# Fitting a nanobody to a bacterial DNA repair protein, one substitution at a time

The target is methylated-DNA--protein-cysteine methyltransferase from bacteria, here a chain of 100 residues that may be one domain of the full protein. Its family is known for repairing alkylated DNA. The binder is a nanobody, a single antibody domain that reaches its target mostly through three loops, CDR1, CDR2 and CDR3.

Target sequence: MNSDWLAICATVEAIPRGRVASYGQVAELAGLPGRARLVGRVLSHLPPGSEVPWQRVVNARGEISLPDDAGARQRRLLEREGVSFSASGKIDMRRFGVLA

Starting nanobody sequence: EVQLLESGGGLVQAGDSLRLSCAASGRTFSIQVFGWFRQAPGKEREFVAAIFLKSDSTYYADSVKGRFTISRDNAKNTVYLQMNSLKPEDTAIYYCAAVGVDRDSGGQLRKPKFYWGQGTQVTVSS

Here is the predicted structure of the unmutated complex.
């Protein structure tokens, strides 16, 4: 855990309720361009009960990349925030993305 | 800008306690996280503890869990590191850090800005 971890978590915490960002967008915003895999690793190692809003981070196609129960939980959290999914399970990143 | 001022470092014996303070001043509105880092001679700077101001969630390096406690006062511009059961391995320069995240006029997130203190020496002798 280092300053990159803090930058990523602070960036994710700043994503507004009802908005999403891709792993690559979070990496770029955190000053770590090209480090999308690091973003995923940081978010997957959050301690239990963390209030960092990891649910607001999706892949570049607007899809949840987490499998099974974790993916279903992420979707429920986002729907509770007002984010909608298409029939194919995609979020319209032009509507819900944190960057235009 | 934000300025960070650490205090409370010193020379102590193994098993002692010490409390570090970090006061933030300047344009502190965008600060979302305070942290403590440390650097021992010949080593890379390592994470010690962080507190997220919105949730009051705290995080610790494994090497200090159960011994160190990060906290802040109600003013929200001062953060503390209570260090108990100190060991010689805790000898380092301790740096306060703050991370700010702002928005531009269009509401888009800006890159996080890190602010660092000058550091305070903690020396633990056996």
């Amino acid at each position: 855990m280092n300053s990159d971890w803090l930058a990523i978590c602070a960036t994710v915490e700043a994503i507004p309720r009802g908005r999403v960002a891709s792993y690559g967008q979070v990496a770029e915003l955190a000053g770590l361009p090209g480090r999308a895999r690091l973003v995923g690793r940081v978010l997957s190692h959050l301690p239990p009960g963390s209030e960092v809003p990891w649910q607001r981070v999706v892949n570049a196609r607007g899809e949840i990349s987490l499998p099974d129960d974790a993916g279903a939980r992420q979707r429920r959290l986002l729907e509770r925030e007002g984010v909608s999914f298409s029939a194919s399970g995609k979020i319209d990143m032009r509507r819900f993305g944190v960057l235009a | 800008e934000v300025q960070l001022l650490e205090s409370g470092g010193g020379l102590v014996q193994a098993g002692d306690s010490l409390r570090l303070s970090c006061a933030a001043s300047g344009r502190t509105f965008s600060i979302q996280v305070f942290g403590w880092f440390r650097q021992a001679p010949g080593k890379e700077r390592e994470f010690v503890a962080a507190i997220f101001l919105k949730s009051d969630s705290t995080y610790y390096a494994d090497s200090v869990k159960g011994r160190f406690t990060i906290s802040r006062d109600n003013a929200k511009n001062t953060v503390y590191l209570q260090m108990n059961s100190l060991k010689p391995e805790d000898t380092a320069i301790y740096y306060c850090a703050a991370v700010g995240v702002d928005r531009d006029s269009g509401g888009q997130l800006r890159k996080p800005k890190f602010y660092w203190g000058q550091g305070t020496q903690v020396t633990v002798s056996s």

Residues are counted sequentially along each chain, not by an antibody numbering scheme.

The site on the target is built around a helix near the start of its chain, with Leu6, Ala7, Ala10 and Ala14 offering a greasy surface and Glu13 adding a negative charge. Around it lie the chain's first residues, the stretch from Ser50 to Pro53, a patch at Leu29 and Ala30, and the tail at Val98 and Leu99. In the starting nanobody, CDR3 covers much of the helix, with Leu109 reaching Ala14, Ile15, Leu29 and Val98. CDR2 lies over Trp5 and the Ser50 stretch, and Val33 of CDR1 rests on Ala10.

Nothing here has been tested at the bench: the structures and the binding outcomes are all computed. Each mutant is compared with the parent sequence, meaning the best design so far, and its substitutions are carried forward only if it is predicted to do better.

## 1. Asparagine in place of Ala50

Ala50 sits in CDR2, where its small side chain just grazes the target's Leu6. What happens when asparagine, larger and polar, takes its place?

Prediction: the mutant is less likely to bind, by the model, so the parent sequence stays as it is. Asn50 has no reliably modelled position against the target. A likely reason is size, since the spot may have little room for more than alanine.

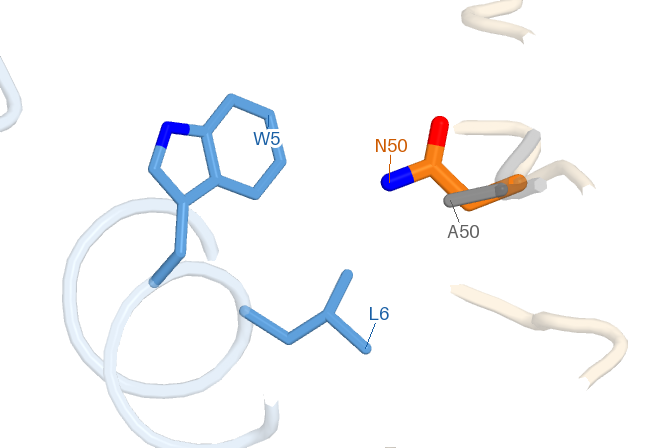
Asparagine (orange) in place of Ala50 (gray), near the target's Trp5 and Leu6 (blue). Here and below, any dashes link polar atoms that lie close in one sampled model; the text counts only contacts that most of the models share.

## 2. Leucine in place of Ala50

The same CDR2 position now receives a greasy side chain. Ala50 makes only that slight contact with the target's Leu6. Does leucine, a better chemical match for a greasy neighbor, change the picture?

Prediction: a loss in binding, and Ala50 is kept. Leu50 is not placed with any certainty either. Leucine is not polar but is much bigger than alanine, which again fits a shortage of space.

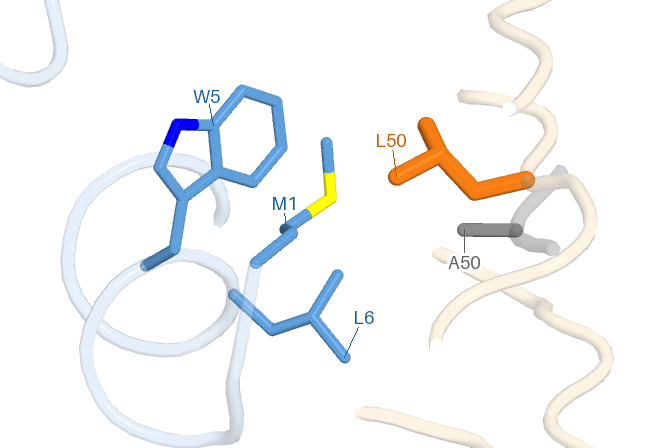
Leucine in place of Ala50, with the target's Met1, Trp5 and Leu6.

## 3. Histidine in place of Ser55 and tyrosine in place of Leu109

This mutant has two substitutions. Ser55, in CDR2, lies against the target's Glu51. Leu109, in CDR3, nestles among the target's Ala14, Ile15, Leu29 and Val98. How does the pair fare?

Prediction: binding is about level with the parent sequence, which therefore remains in place. His55 still rests on Glu51. Tyr109 keeps all of leucine's neighbors and adds Thr11 and Pro16, but the binder's Arg103 loses its hydrogen bond to the backbone of the target's Ala14. Gains and losses may offset each other, though the pair cannot show what either substitution does alone.

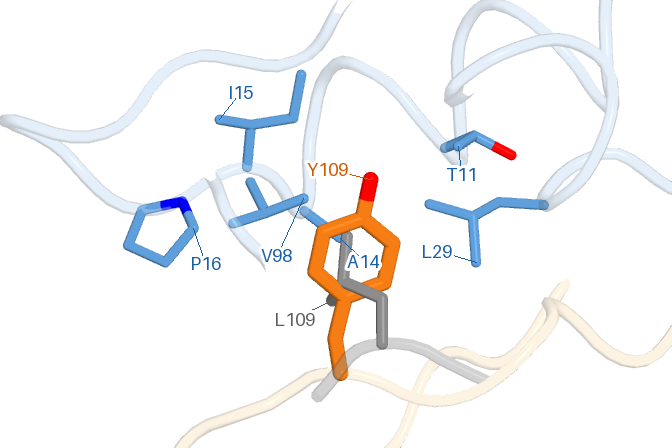
Tyrosine in place of Leu109, surrounded by the target's Thr11, Ala14, Ile15, Pro16, Leu29 and Val98.

## 4. Glutamate in place of Ser57

Ser57 is a CDR2 residue whose short side chain scarcely meets the target's Glu51. What does a longer, negatively charged side chain do here?

Prediction: binding is stronger, and glutamate at 57 joins the parent sequence. Glu57 hydrogen-bonds to the target's Ser50 and to the backbone of Glu51, and it also lies against both residues. The likely reason is reach: glutamate extends to polar partners that serine leaves unused, despite the negative charge of Glu51 nearby.

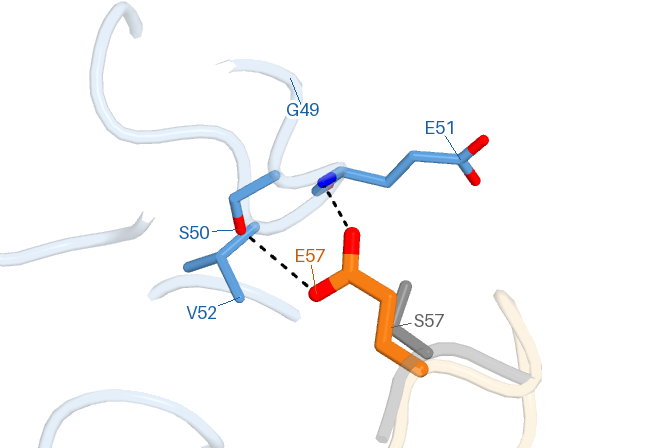
Glutamate in place of Ser57, beside the target's Gly49, Ser50, Glu51 and Val52.

## 5. Valine in place of Leu109

Leu109 in CDR3 still fills its place among the target's Ala14, Ile15, Leu29 and Val98. Valine is just as greasy but shorter. Is that enough?

Prediction: a large loss in binding, so leucine stays. Val109 touches only Ala14 and Val98. Elsewhere Val33 gains contact with Ala10 and Pro112 with Leu29, while Phe114 gives up Leu6. The shorter side chain probably fills the greasy pocket less well.

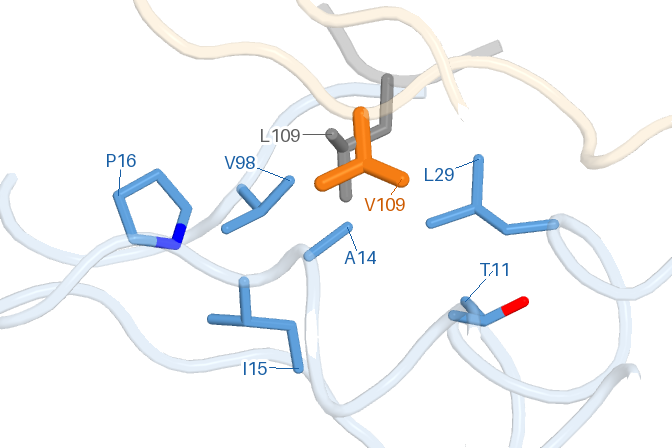
Valine in place of Leu109, with the target's Thr11, Ala14, Ile15, Pro16, Leu29 and Val98.

## 6. Isoleucine in place of Phe52 and arginine in place of Lys54

Both positions are in CDR2. Phe52 lies on the target's Trp5, Leu6 and Cys9. Lys54 is close to the target's Arg56, which carries the same positive charge. What do the two substitutions do together?

Prediction: the mutant is more likely to bind, by the model, and both substitutions are carried forward. Arg54 forms a salt bridge with the target's Glu13 and a hydrogen bond to the backbone of Glu51. Ile52 gives up phenylalanine's contacts and settles on Glu13 and Val52. In CDR1, Gln32 gains Glu13, and Val33 gains Leu6 and Cys9; Lys111 loses Gly31. Opposite charges pairing at Glu13 may well help, but the benefit belongs to the pair until one is tested alone.

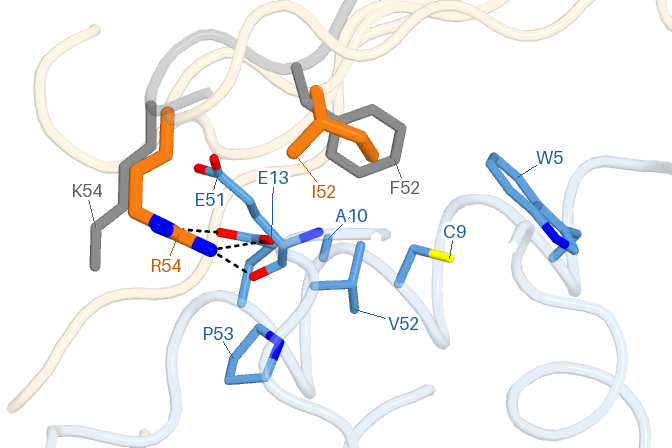
Isoleucine in place of Phe52 and arginine in place of Lys54, with the target's Trp5, Cys9, Ala10, Glu13, Glu51, Val52 and Pro53.

## 7. Serine in place of Glu57

This substitution restores the starting residue at 57, now alongside Ile52 and Arg54. Glu57 hydrogen-bonds to the target's Ser50 and to the backbone of Glu51. How much rests on it?

Prediction: affinity is far lower, and glutamate is kept. Ser57 just brushes Glu51, and both hydrogen bonds disappear. Losing them is the probable cause, as serine is too short to take over glutamate's role.

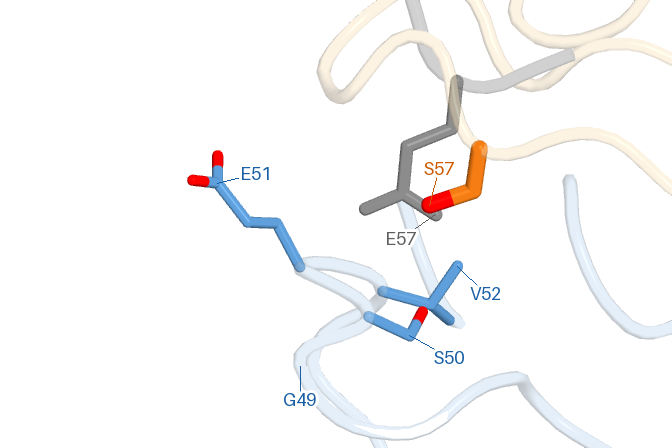
Serine in place of Glu57, near the target's Gly49, Ser50, Glu51 and Val52.

## 8. Glycine in place of Gln32

Gln32, in CDR1, lies over the target's Ala10 and Glu13. Glycine has no side chain to offer. Can the loop do without one?

Prediction: binding is weaker, and Gln32 remains. Gly32 has no lasting contact with the target, and neighboring Val33 loses Cys9. The simplest reading is that glutamine's side chain covers part of the helix that glycine leaves bare.

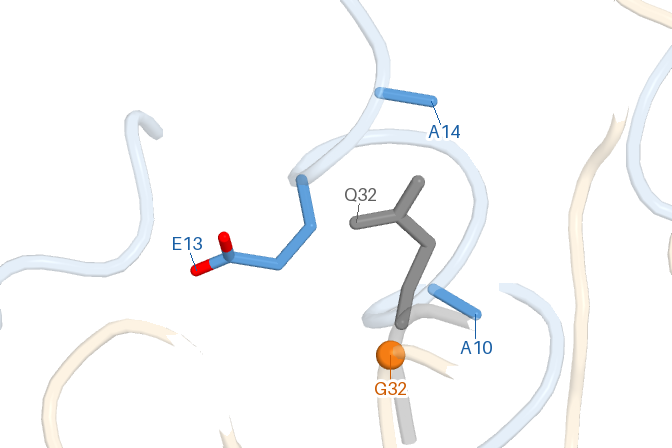
Glycine in place of Gln32, above the target's Ala10, Glu13 and Ala14.

## 9. Tyrosine in place of Leu109

Tyrosine appears at 109 again, this time alone and in the newer parent sequence. Leu109 still touches the target's Ala14, Ile15, Leu29 and Val98. Does tyrosine hold its own here?

Prediction: this substitution diminishes binding, and leucine stays. Tyr109 keeps Ala14, Leu29 and Val98 and gains a hydrogen bond to the target's backbone at Ala14 and Ile15. Meanwhile Val33 loses Cys9, Phe47 loses Leu6 and Arg103 loses Pro16. Those scattered losses may matter, but the contacts do not clearly explain the result.

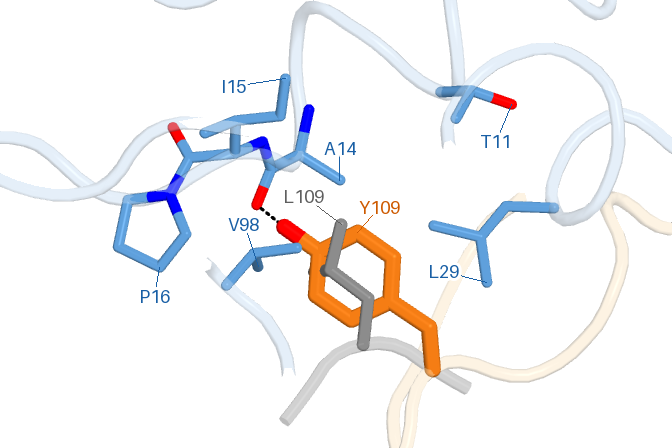
Tyrosine in place of Leu109 in the newer parent sequence, with the target's Thr11, Ala14, Ile15, Pro16, Leu29 and Val98.

## 10. Lysine in place of Gly107

Gly107 is in CDR3, at the margin of the interface, with only a faint contact to the target's Pro16. What does a long, positively charged side chain do there?

Prediction: binding is essentially unchanged, so the parent sequence keeps its glycine. Lys107 finds no lasting partner on the target, and Arg103 loses its contact with Pro16. A side chain that meets nothing would be expected to matter little.

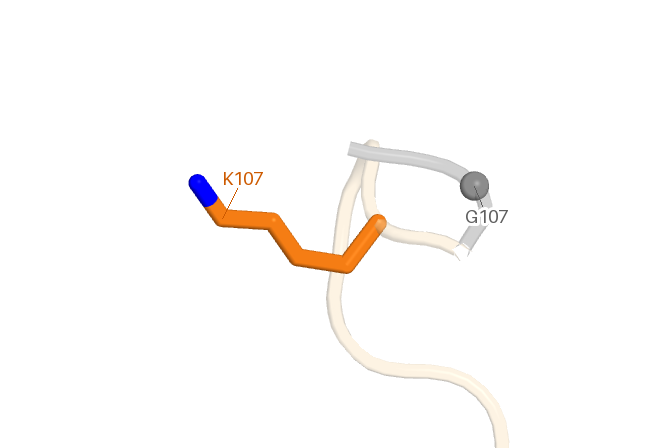
Lysine in place of Gly107, with no target residue close enough to be drawn.

## 11. Valine in place of Ala50

In the current parent sequence, Ala50 rests on the target's Trp5. Valine is greasy and only modestly larger. Does this smaller step in size suit CDR2?

Prediction: a large loss in binding, and alanine remains. Val50 touches both Trp5 and Leu6, so the contacts alone do not account for the drop. Tight space is still a plausible reason, because valine, like asparagine and leucine, is bigger than alanine.

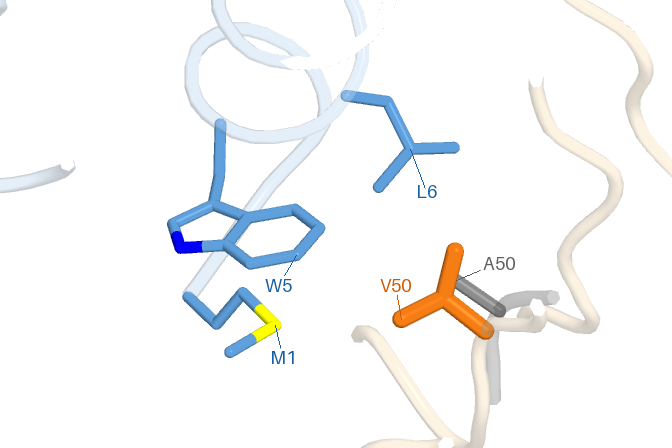
Valine in place of Ala50, near the target's Met1, Trp5 and Leu6.

## 12. Histidine in place of Glu57

Glu57 holds its hydrogen bonds to the target's Ser50 and to the backbone of Glu51. Histidine is polar too, but lacks glutamate's negative charge. Can it stand in?

Prediction: the mutant is far less likely to bind, by the model, and Glu57 stays. His57 has no dependable position, and glutamate's hydrogen bonds are not replaced. Being polar seems not to be enough.

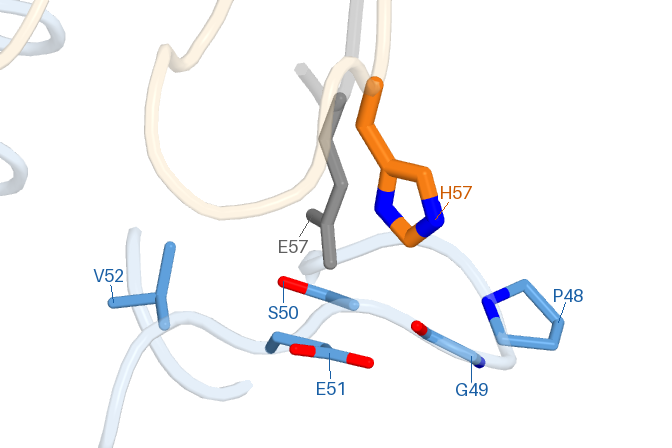
Histidine in place of Glu57, with the target's Pro48, Gly49, Ser50, Glu51 and Val52.

## 13. Alanine in place of Val33 and alanine in place of Arg103

Val33, in CDR1, touches the target's Leu6, Cys9 and Ala10. Arg103, in CDR3, lies on Pro16. Both are trimmed to alanine in this mutant. How much do they contribute together?

Prediction: binding is much weaker, and both original residues are kept. Ala33 retains only Leu6, Ala103 has no lasting contact, and Phe47 also loses Leu6. Smaller side chains cover less of the target, but this mutant cannot divide the loss between the two positions.

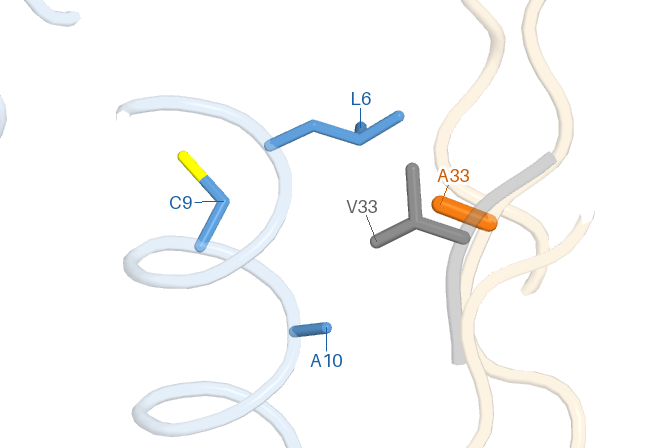
Alanine in place of Val33, facing the target's Leu6, Cys9 and Ala10.

## 14. Lysine in place of Arg54 and serine in place of Glu57

Both substitutions bring back starting residues in CDR2. Arg54 pairs with the target's Glu13 and hydrogen-bonds to the backbone of Glu51; Glu57 bonds to Ser50 and to that same backbone. What if both revert?

Prediction: a large loss in affinity, so Arg54 and Glu57 remain. Neither new side chain is placed with certainty. Lysine keeps the positive charge, but serine at 57 is predicted to be very costly by itself, so lysine's share stays unknown.

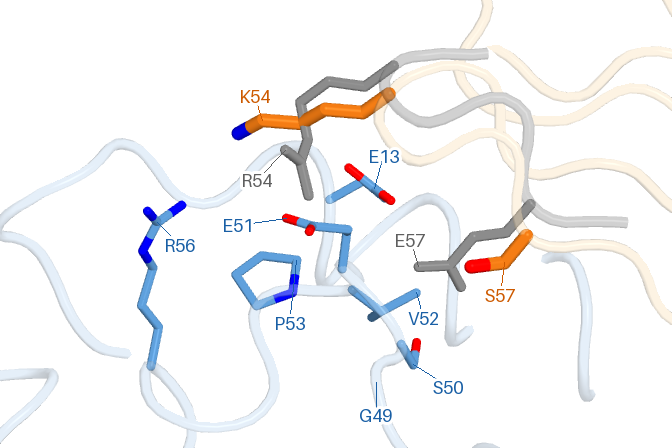
Serine in place of Glu57 and lysine in place of Arg54, with the target's Glu13, Gly49, Ser50, Glu51, Val52, Pro53 and Arg56.

## 15. Methionine in place of Gly35

Gly35 is in CDR1 and comes only marginally near the target's Leu6. Methionine is greasy, like Leu6, but far larger than glycine. Is there a place for it?

Prediction: this substitution strongly diminishes binding, and glycine stays. Met35 has no well-defined place at the interface. Bulk is the likely problem, where glycine takes up almost no space.

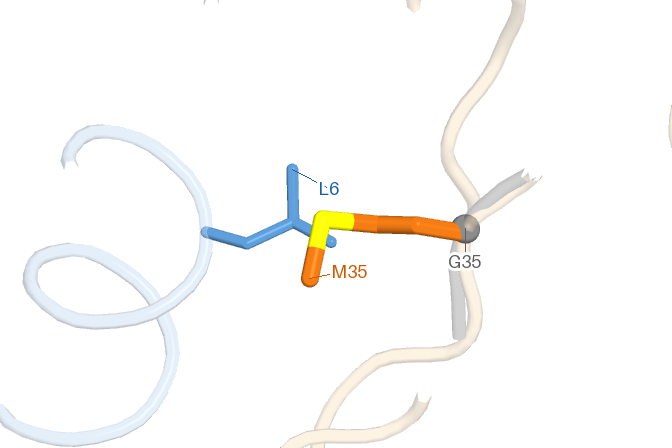
Methionine in place of Gly35, laid onto the earlier design's pose near the target's Leu6.

## 16. Threonine in place of Ile52 and tyrosine in place of Arg54

Ile52 rests on the target's Glu13 and Val52, while Arg54 holds the salt bridge with Glu13 and the hydrogen bond to the backbone of Glu51. Can threonine and tyrosine replace this CDR2 pair?

Prediction: affinity is far lower, and the parent sequence keeps both residues. Neither Thr52 nor Tyr54 settles in a reliable position. Tyrosine has no positive charge to pair with Glu13, which may be part of the reason, but the two effects cannot be separated.

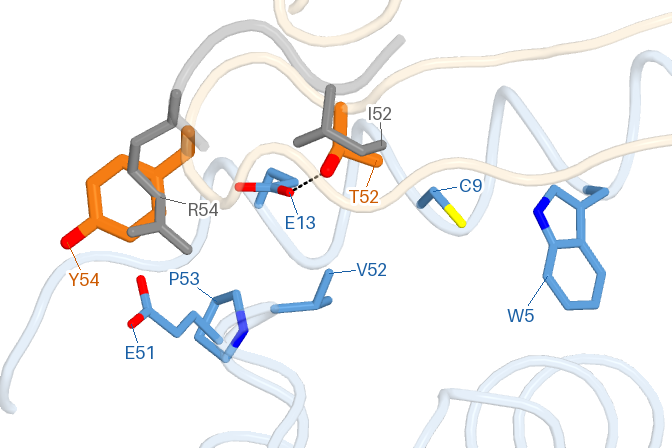
Tyrosine in place of Arg54 and threonine in place of Ile52, with the target's Trp5, Cys9, Glu13, Glu51, Val52 and Pro53.

## 17. Alanine in place of Pro112

Pro112, late in CDR3, lies against the target's Leu29 and Ala30. Alanine is smaller, and it lacks the ring that constrains proline's backbone. What follows?

Prediction: a large gain in binding, and alanine at 112 enters the parent sequence. Ala112 forms a backbone-to-backbone hydrogen bond with the target's Leu29. Lys111 also gains Leu29 and Ala50 gains Leu6, while Glu57 no longer lies against Glu51. Freeing the backbone from proline's ring probably permits the new bond.

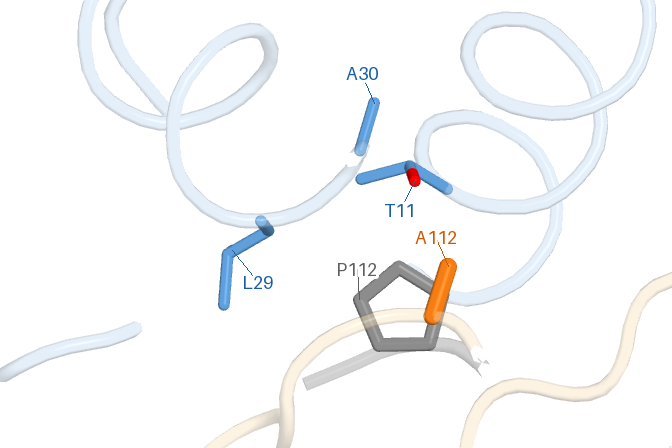
Alanine in place of Pro112, beside the target's Thr11, Leu29 and Ala30.

## 18. Alanine in place of Asp102 and valine in place of Arg103

Both residues are in CDR3. Asp102 has no lasting contact with the target, and Arg103 lies on Pro16. What does removing both charges do?

Prediction: there is little difference in binding, so the parent sequence is unchanged. Ala102 still meets nothing, Val103 only skims the target's Ala14, and Val101 trades Ala10 for Thr11. With so little contact at stake, a small effect is unsurprising.

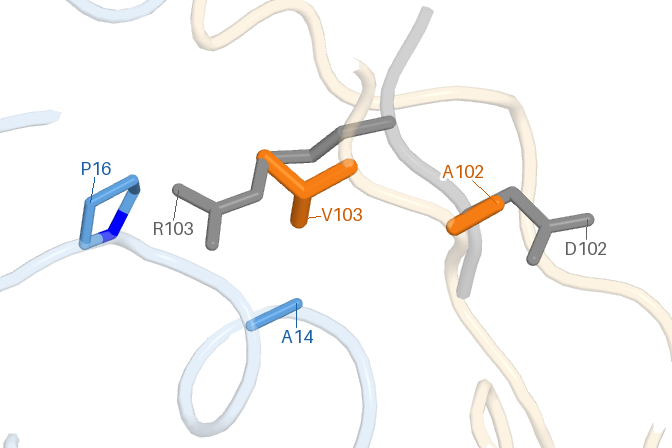
Valine in place of Arg103 and alanine in place of Asp102, near the target's Ala14 and Pro16.

## The best design

The best design by prediction is the mutant from section 17. It differs from the starting nanobody by isoleucine at 52, arginine at 54, glutamate at 57 and alanine at 112, and its predicted binding is much stronger than the start's.

Final nanobody sequence: EVQLLESGGGLVQAGDSLRLSCAASGRTFSIQVFGWFRQAPGKEREFVAAIILRSDETYYADSVKGRFTISRDNAKNTVYLQMNSLKPEDTAIYYCAAVGVDRDSGGQLRKAKFYWGQGTQVTVSS

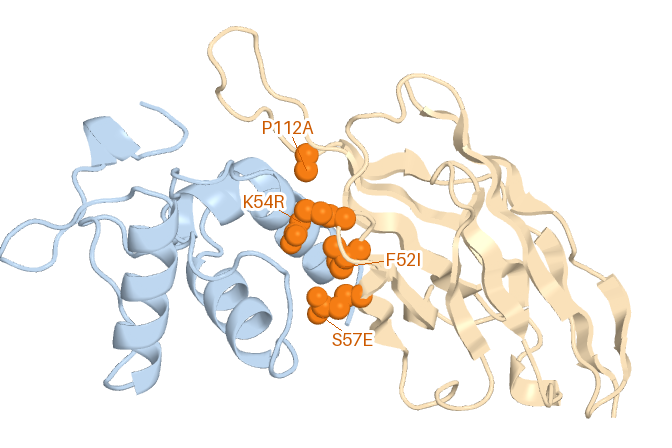
The whole final complex, with the target in pale blue, the binder in pale orange, and the side chains that differ from the start as orange spheres.

## What this target wants from a binder

The predictions favor a binder that covers the greasy helix and also satisfies the polar groups at its edge.

Position 57 gives the clearest lesson. A glutamate there, bonded to the target's Ser50 and the backbone of Glu51, is favored over both serine and histidine. Nearby, arginine at 54 suits the target's Glu13, and isoleucine at 52 accompanies it well. Those two have only been changed along with other residues, so their separate worth is open.

Position 109 favors leucine. Valine reaches too little, and tyrosine alone does worse despite its extra hydrogen bond; it breaks even only beside histidine at 55 in the starting sequence. At 112, alanine is favored over proline, probably for its backbone bond to the target's Leu29.

In CDR1, glutamine at 32 is favored over glycine. Valine at 33 probably helps cover the helix, though it has only been trimmed together with Arg103. Phe114, Val99 and Tyr59 make broad modelled contacts but are never varied, so their importance is only suggested.

What to avoid is bulk at 50 and 35, where every larger residue tried is predicted to weaken binding. The rim of CDR3 is more forgiving: lysine at 107, or the paired changes at 102 and 103, make little predicted difference. The predictions therefore favor keeping the small residues small, matching charge and hydrogen bonds at the edge of the helix, and filling the greasy pocket with leucine.